The target was the methyltransferase tdiE from leotiomyceta, possibly a single domain of it: MANCPLYRHLKPGGYIEQVEQGVVPKSDDGSTDGTIFEKWGQISVEAGEAFGKTLLIGDLARTKMIEAGFVDVVEERFKCPIGAWPKDPHLKELGRYNYLQWEEGIEGWTMMLLTKILGWQRIEVEVYLAQMRQGLRNRNIHAYQEITIVYGRKPLPGEP

The starting binder was an antibody Fv: VH: QVQLQESGPGLVKPSETLSLTCAVSGYSISDILLWGWIRQPPGKGLEWIGSINSSGITYYNPSLKSRVTISVDTSKNQFSLKLSSVTAADTAVYYCAGRSTIDWESHNWGQGTLVTVSS VL: QSVLTQPPSVSAAPGQKVTISCSGSSSNLGNRFISWYQQLPGTAPKRLIYDNSKRPSGIPDRFSGSKSGTSATLGITGLQTGDEADYYCGTDSYTKIGVFGGGTKLEIK

A model of the two together, with the target as the first chain:
Amino acid sequence: MANCPLYRHLKPGGYIEQVEQGVVPKSDDGSTDGTIFEKWGQISVEAGEAFGKTLLIGDLARTKMIEAGFVDVVEERFKCPIGAWPKDPHLKELGRYNYLQWEEGIEGWTMMLLTKILGWQRIEVEVYLAQMRQGLRNRNIHAYQEITIVYGRKPLPGEP
Amino acid sequence: QVQLQESGPGLVKPSETLSLTCAVSGYSISDILLWGWIRQPPGKGLEWIGSINSSGITYYNPSLKSRVTISVDTSKNQFSLKLSSVTAADTAVYYCAGRSTIDWESHNWGQGTLVTVSS
Amino acid sequence: QSVLTQPPSVSAAPGQKVTISCSGSSSNLGNRFISWYQQLPGTAPKRLIYDNSKRPSGIPDRFSGSKSGTSATLGITGLQTGDEADYYCGTDSYTKIGVFGGGTKLEIK
């Protein structure tokens, strides 16, 4: 179970769903400010922008889903904790799984992008990832990942 | 210690190409993370022109994008700026700058060189 | 295009404290690290603050920086006549080498 439990919202059944996982960790109490999470957020956004200049493919959005003819289009946003820092048992469980996803995944997510797009040396990426893993273990950083879910229904025959 | 030095003509005629070189000493340009150009028109603020990274990927200010070329010459340990079709609005002090590590403390600036665009 | 906003000028007497503000949006300031630069007349900019609040070696502690929300502040205490300069905020960038505010002229009366 390496993925965020919010994957359960990607159910079929006559609907199409698009899930966007935010790349910028956020906090409600400012505990991410000045930490490696803020640096991760900036690096990820800038690297993604640089990569996107070579790939001109937009994500599905509410507007694009409506333009394609889907109806009853809904956009929902969720805070998925990174780490077991929440007191609420369900959020704590979500945070524990999301922590494992980040701990196991961040090297694979970033190595090519940071070395090939941003021009970092491999050793610099490894130092950076060690700092990020240290931040992931810090329970005083109340970080969450914002998950956006857009879903819509394919109209039935004869529906306008 | 990393040192950067701009060089090039101090006077450029309108419609011609402004061409500057930044010589890097104390460090191999092949080991840089990011190098770039910033300018400052007389009496005005700082404006980012463009950057190039160690993979050769360039980033340009959208307002200048069609006129800017930044390139690297590893054999001379230099990187360069070309700005085509200049006007009097391109008169400025031009700075090269570079960052050798992921930490911002390693960010270095050249001393700057004034380029005047005048007939 | 600069979207970071600074007051055009501030003034204070020697020995006093002054603050210089820098405001922006979530995308160009709130989610980014901020540096502050001092530019004395006729010289290249000198970095006073990086990573929002850290001082490079050799910068005295009377210079301080902070960021909250979409606003950043440079604080200067114990003002000296040699502090008369232009001050710039800038976002630290991994692709652009730097993105700058419009600058603030500090006048010492």
């Amino acid at each position: 179970m390496a993925n965020c439990p919010l994957y359960r919202h990607l159910k079929p059944g006559g609907y199409i769903e698009q899930v966007e996982q935010g790349v910028v960790p956020k906090s409600d109490d400012g505990s991410t400010d000045g930490t490696i999470f803020e640096k991760w957020g900036q690096i990820s956004v800038e690297a993604g922008e640089a990569f996107g200049k070579t790939l001109l493919i937009g994500d599905l959005a509410r507007t694009k889903m409506i333009e394609a003819g889907f109806v009853d289009v809904v956009e929902e946003r969720f805070k998925c904790p990174i780490g077991a820092w929440p007191k609420d048992p369900h959020l704590k469980e979500l945070g524990r799984y999301n922590y494992l996803q980040w701990e196991e995944g961040i090297e694979g997510w970033t190595m090519m992008l940071l070395t090939k797009i941003l021009g970092w040396q491999r050793i610099e990426v490894e130092v950076y990832l060690a700092q990020m893993r240290q931040g992931l273990r810090n329970r005083n950083i109340h970080a969450y990942q914002e998950i956006t879910i857009v879903y819509g229904r394919k109209p039935l025959p004869g529906e306008p | 210690q990393v040192q950067l030095q701009e060089s090039g003509p101090g006077l450029v005629k309108p419609s011609e190409t402004l061409s500057l070189t930044c010589a890097v000493s104390g460090y191999s340009i092949s080991d840089i993370l990011l190098w770039g150009w910033i300018r400052q028109p007389p009496g005005k603020g700082l404006e980012w022109i463009g950057s190039i990274n160690s993979s050769g990927i360039t980033y340009y200010n959208p307002s200048l994008k069609s006129r800017v070329t930044i390139s690297v010459d590893t054999s001379k340990n230099q990187f360069s700026l070309k700005l085509s079709s200049v006007t009097a609005a391109d008169t400025a002090v031009y700075y090269c700058a570079g960052r050798s590590t992921i930490d911002w403390e390693s960010h270095n600036w050249g001393q700057g060189t004034l380029v005047t665009v005048s007939s | 295009q600069s979207v970071l906003t600074q007051p055009p000028s501030v003034s204070a007497a020697p020995g006093q404290k002054v603050t210089i503000s820098c405001s922006g949006s979530s995308s160009n300031l709130g989610n980014r690290f901020i540096s502050w630069y001092q530019q004395l007349p006729g010289t290249a900019p000198k970095r006073l603050i990086y990573d929002n609040s850290k001082r490079p070696s050799g910068i005295p502690d009377r210079f301080s920086g902070s960021k909250s929300g979409t606003s950043a502040t440079l604080g200067i205490t114990g003002l000296q006549t040699g502090d008369e300069a232009d001050y710039y905020c800038g976002t630290d960038s991994y692709t652009k080498i730097g993105v700058f505010g419009g600058g603030t002229k500090l006048e010492i009366k």

The site had two main parts. One was a helix bearing E38, K39, Q42, I43, E46 and E49, with the loop residues V24 and L56 nearby. The other ran from a helix end at T115 to L118, through a loop at G119 and W120, to E124 and Y128. The light chain lay mostly against the first and the heavy chain against the second. Binder residues are marked heavy or light and numbered sequentially along each chain; unmarked residues are the target's. All structures and effects on binding described here, however reasonable, were computed rather than measured. Each step was compared with the parent, the best design up to that point.

Heavy S30T+T101A with light Y94Q ranked worse than the starting design. In the parent, light Y94 in CDR-L3 lay against Q42, I43, E46 and W120, spanning both parts of the site, while the two heavy residues only grazed the target. Loss of the ring was a plausible cause, but the variant could not be placed reliably, so its contacts were unknown.

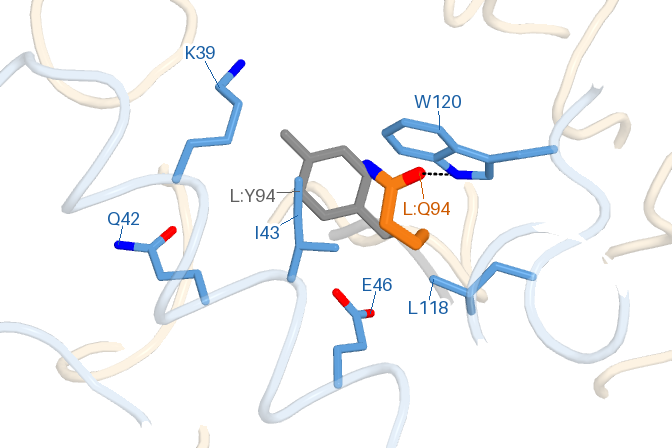
Light Y94Q, with the old side chain gray, the new one orange, and target residues including Q42, I43, E46 and W120 blue. These views use one predicted model apiece and draw its polar contacts as dashes; some don't hold up in repeat predictions, and the text doesn't count them.

Heavy S55D with light N52H also ranked worse. Heavy S55 in CDR-H2 had hydrogen-bonded to the backbone of T115 and K116, whereas light N52 had hardly reached E38. Carbonyls at a helix end may be poor neighbors for a carboxylate, although again there was no dependable model of the complex.

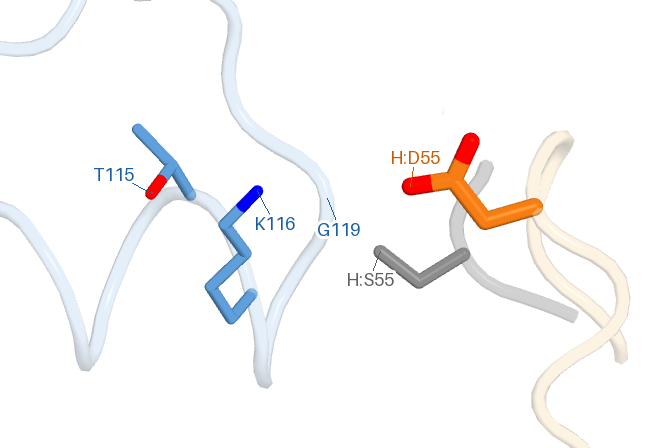
Heavy S55D beside T115, K116 and G119.

Heavy I32F with light N31Y+F33L ranked better and became the parent. In CDR-L1, light Y31 rested on V24, which the asparagine had only brushed, and light L33 preserved the packing on E38 and K39 and the backbone hydrogen bond to Q42. Heavy F32 made no lasting contact. Elsewhere, the CDR-H2 hydrogen bonds rearranged and heavy T101 gained one to E124. Covering a nonpolar patch with a ring was a likely benefit, though no replacement was tested alone.

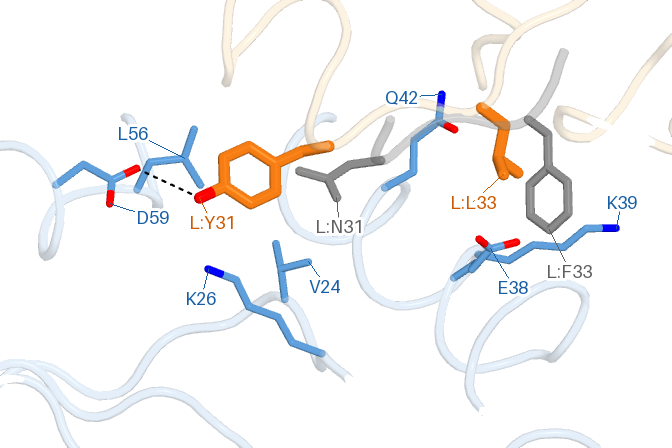
Light N31Y+F33L near V24, E38, K39 and Q42.

The next step, heavy L33Y with light L33F, ranked worse. Heavy L33 in CDR-H1 had leaned on E124, and the tyrosine found no stable partner. Light F33 added packing on Q42, but light R32 lost its own. Either ring may have been too bulky for its position.

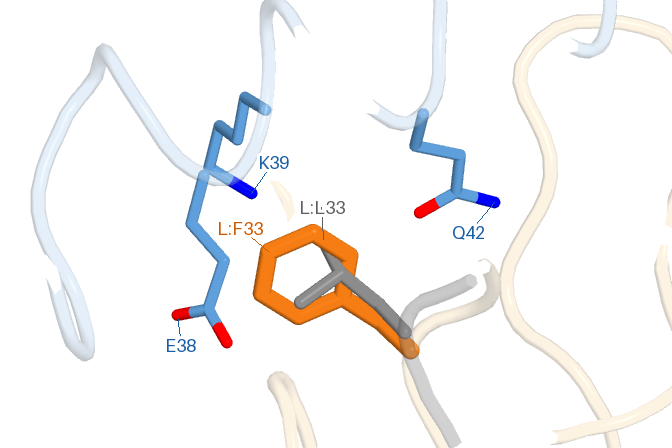
Light L33F with E38, K39 and Q42.

Heavy S54R+S100N+E105D ranked better and was carried forward. Heavy S54 had scarcely touched Q121; the arginine lay along G119, hydrogen-bonded to its backbone and formed a salt bridge with E124. Nearby, heavy N53 and heavy S55 gained bonds to the backbone of I117 and K116, respectively, and heavy I57 settled on I117. The two CDR-H3 positions had no steady contact before or after, which suggested that the long, positive side chain helped by anchoring CDR-H2.

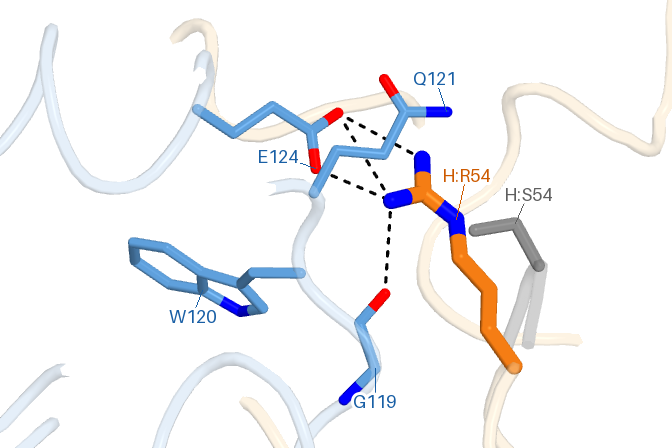
Heavy S54R among G119, W120, Q121 and E124.

Light R32V+L33F ranked worse than this new parent. Light R32 had packed against Q42 and paired with E46 and E49, whereas valine barely reached Q42. Light F33 stayed on E38 and K39 but lacked the backbone bond to Q42, and light Y31 came off V24. CDR-L1 appeared to have loosened as a whole.

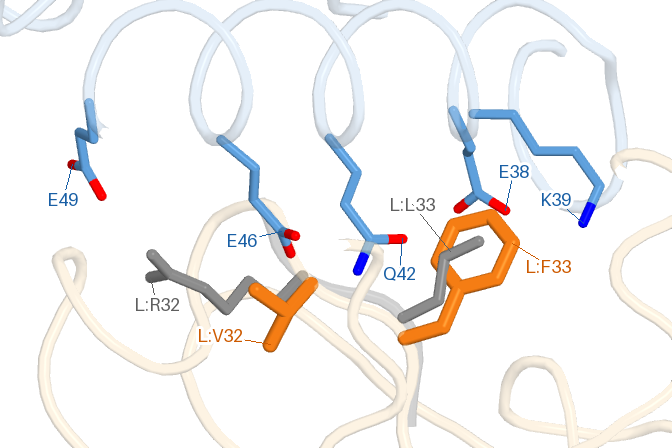
Light R32V+L33F with E38, K39, Q42, E46 and E49.

With heavy I102N and light Y94K, the design ranked far worse. Heavy I102 in CDR-H3 had nestled against W120 and Y128, and asparagine held neither. Light K94 still met I43 but gave up the packing on Q42 and the backbone bond to E46. Both replacements put polar groups where nonpolar surface had been, and a new salt bridge from heavy D105 to K39 evidently did not compensate.

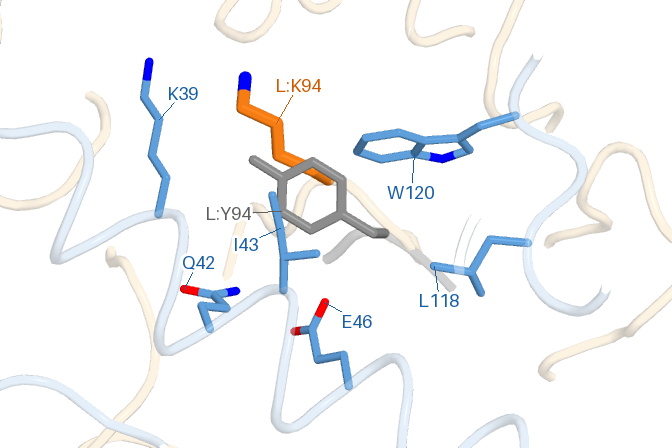
Light Y94K near Q42, I43, E46 and W120.

Heavy W104N with light R32V ranked better and became the parent. Heavy W104 in CDR-H3 had covered K39 and I43, while the asparagine made no persistent contact. Light V32 remained against Q42 without the salt bridges to E46 and E49. These losses did not explain the improvement. Still, light R32V had now appeared in a worse and a better variant of the same parent, so its companion replacement mattered, and the salt bridges were dispensable here.

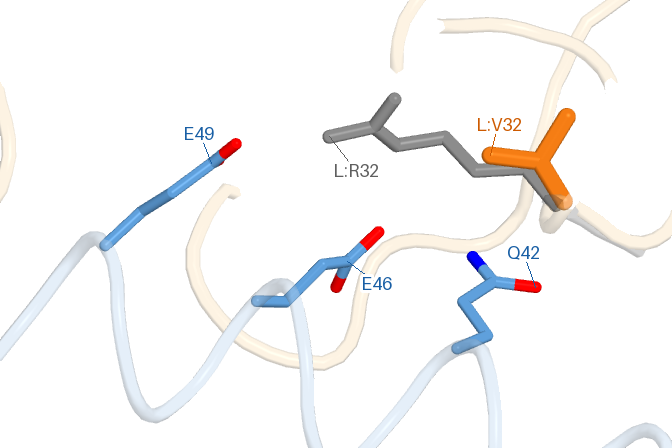
Light R32V beside Q42, E46 and E49.

Heavy F32G+R54S with light L33F ranked far worse. Heavy S54 bonded to the G119 backbone, but the salt bridge to E124 was gone, as was the hold of neighboring residues on K116 and I117. Light F33 kept the leucine's contacts and added G34, while heavy G32 just skimmed E124. Removal of the arginine was a likely cause, though glycine may also have made CDR-H1 too flexible.

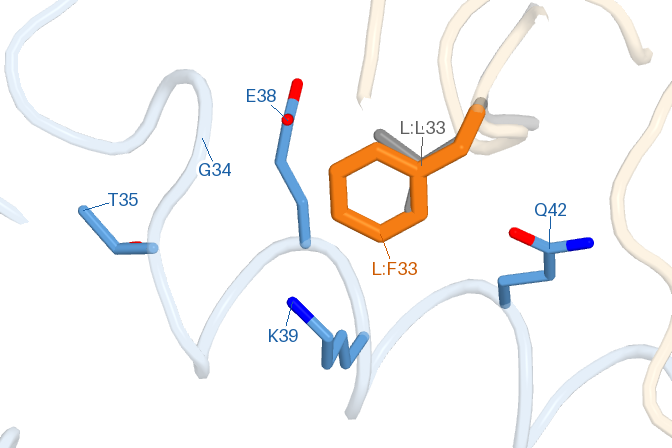
Light L33F near G34, E38, K39 and Q42.

Heavy R54Y with light S93K+T95I likewise ranked far worse. Heavy Y54 lay on Q121 instead of pairing with E124, and CDR-H2 again lost contacts with K116 and I117. In CDR-L3, light K93 merely rested against E46, to which the serine had hydrogen-bonded; opposite charges did not guarantee a salt bridge. Light I95 spread from E46 onto A47, A50 and L118, but broader packing apparently could not replace the lost polar interactions.

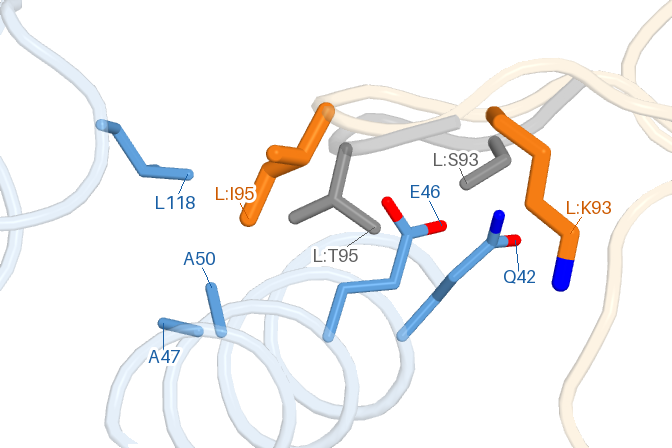
Light S93K+T95I with E46, A47, A50 and L118.

The step combining heavy R54S+I57R with light V32R ranked far worse. Heavy S54 bonded to the backbone of L118 and G119 but could not pair with E124, and heavy R57 only grazed K116 and I117, where isoleucine had sat against the latter. Light R32 recovered its salt bridge to E46. The disruption of CDR-H2 seemed to outweigh that recovery.

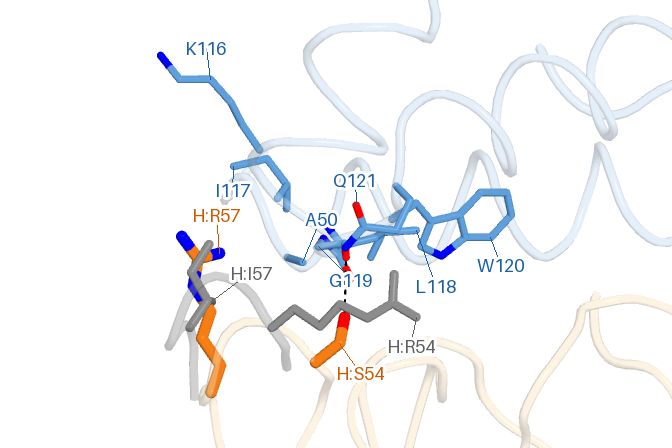
Heavy R54S+I57R beside K116, I117, L118 and G119.

Heavy N53W with light Y31T ranked far worse as well. The tryptophan lay across A50, I117 and L118 but forfeited the asparagine's hydrogen bond to the I117 backbone. Light Y31, which in this parent covered V24, Q42, V45 and L56, gave way to a threonine that reached only V24, and its CDR-L1 neighbors lost packing too. The uncovered patch and the missing bond could each have contributed.

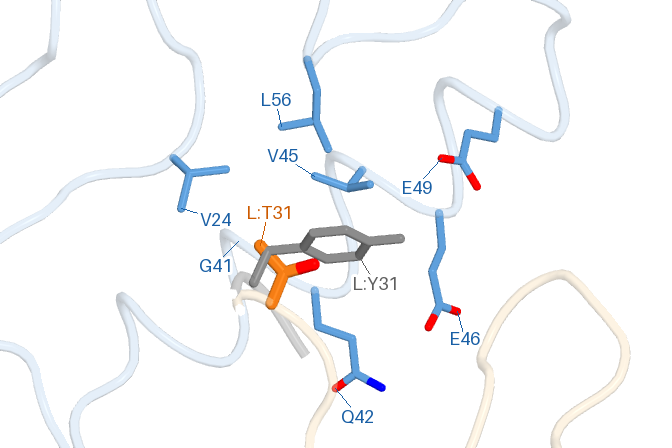
Light Y31T among V24, Q42, V45 and L56.

Light S27T+S93D+Y94W gave another variant that ranked far worse. Light D93 put a negative charge next to E46 in place of a hydrogen bond, and light W94 retained none of the tyrosine's contacts with Q42, I43 and E46. Light S27T removed only a glancing touch on L56. Charge repulsion and a poorly fitting ring were the probable costs.

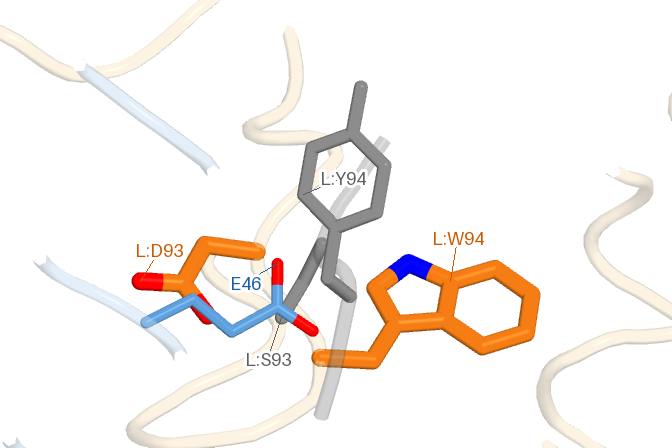
Light S93D+Y94W near E46, with the old binder superimposed on the new pose.

Heavy I57W with light L33I ranked about level with the parent, which was retained. Heavy W57 packed against A50 rather than I117, apparently an even trade of nonpolar contacts. Light I33 reproduced the leucine's interactions with E38, K39 and Q42, as might be expected of an aliphatic side chain of the same size.

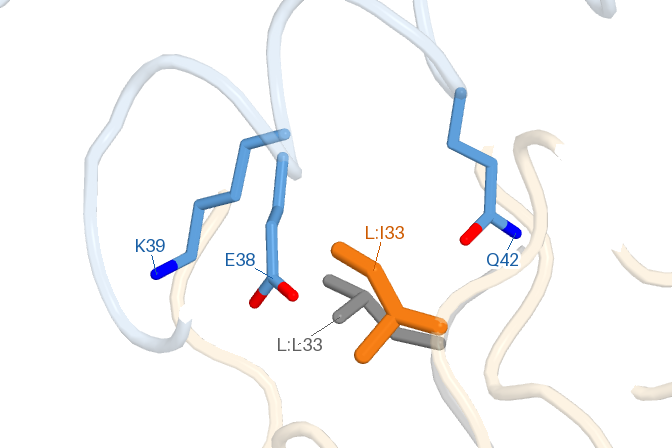
Light L33I with E38, K39 and Q42.

Heavy S55L with light V32Y left the ranking essentially unchanged and was not kept. Heavy L55 exchanged a hydrogen bond to the K116 backbone for packing on K116, I117 and G119. Light Y32 stayed on Q42 and extended to E46. Both positions seemed to have room for larger uncharged residues, unless a gain at one had masked a loss at the other.

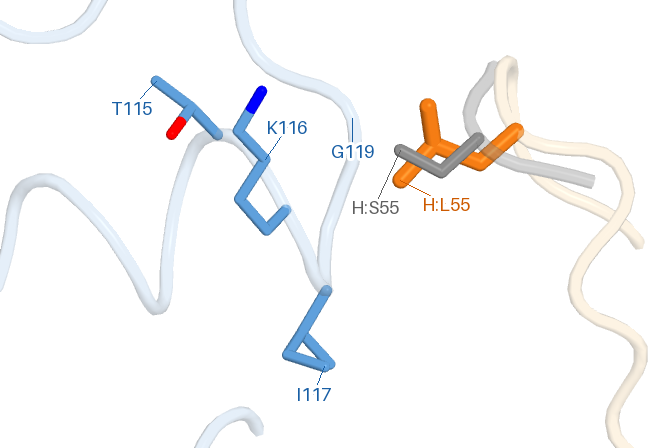
Heavy S55L beside T115, K116, I117 and G119.

Light D51Y+T91N+Y94Q ranked worse. In CDR-L2, the salt bridge from light D51 to K39 became simple packing, and light N91 lost the threonine's hydrogen bond to Q42. Light Q94 bonded to Q42 and kept its contacts with I43 and E46, but light V32 slipped off Q42 and light L33 off K39. The new bond probably could not repay the loss of a charge pair and an aromatic surface.

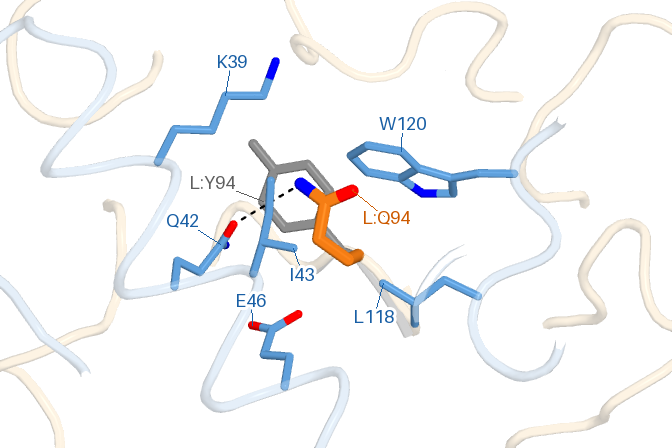
Light Y94Q near K39, Q42, I43 and E46.

The best design overall carried heavy I32F+S54R+S100N+W104N+E105D and light N31Y+R32V+F33L. It ranked far better than the start, and its interface was predicted with confidence.

Its sequence was: VH: QVQLQESGPGLVKPSETLSLTCAVSGYSISDFLLWGWIRQPPGKGLEWIGSINRSGITYYNPSLKSRVTISVDTSKNQFSLKLSSVTAADTAVYYCAGRNTIDNDSHNWGQGTLVTVSS VL: QSVLTQPPSVSAAPGQKVTISCSGSSSNLGYVLISWYQQLPGTAPKRLIYDNSKRPSGIPDRFSGSKSGTSATLGITGLQTGDEADYYCGTDSYTKIGVFGGGTKLEIK

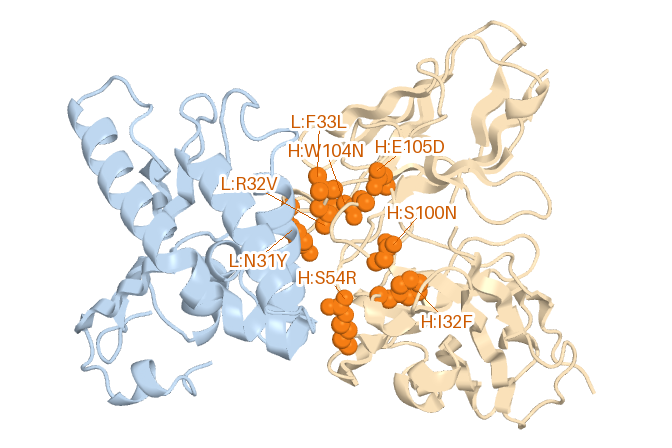
The final complex, with the target pale blue, the binder pale orange, and side chains that differ from the start as orange spheres.

On the light chain, the predictions favored tyrosine at light 31, over V24, V45 and L56, and at light 94, against Q42 and I43. Around these rings, they favored small hydroxyl groups at light 91 and light 93 to bond with Q42 and E46, an aspartate at light 51 facing K39, and leucine or isoleucine at light 33. Light 32 did not need a positive charge, despite the nearby glutamates. On the heavy chain, they favored arginine at heavy 54 to reach E124, asparagine at heavy 53 to bond with the I117 backbone, an uncharged residue at heavy 55, and nonpolar side chains at heavy 57 and heavy 102, the latter against W120 and Y128.

The predictions disfavored variants that removed heavy R54 or either of those tyrosines, put a charge at light 93, heavy 55 or heavy 57, made heavy 102 polar, or restored phenylalanine at light 33. Because replacements always came in groups, each of these preferences remained an inference. Together they pointed to well-fitted packing and precisely placed polar groups on both parts of the site, since extra contact alone did not reliably improve predicted binding.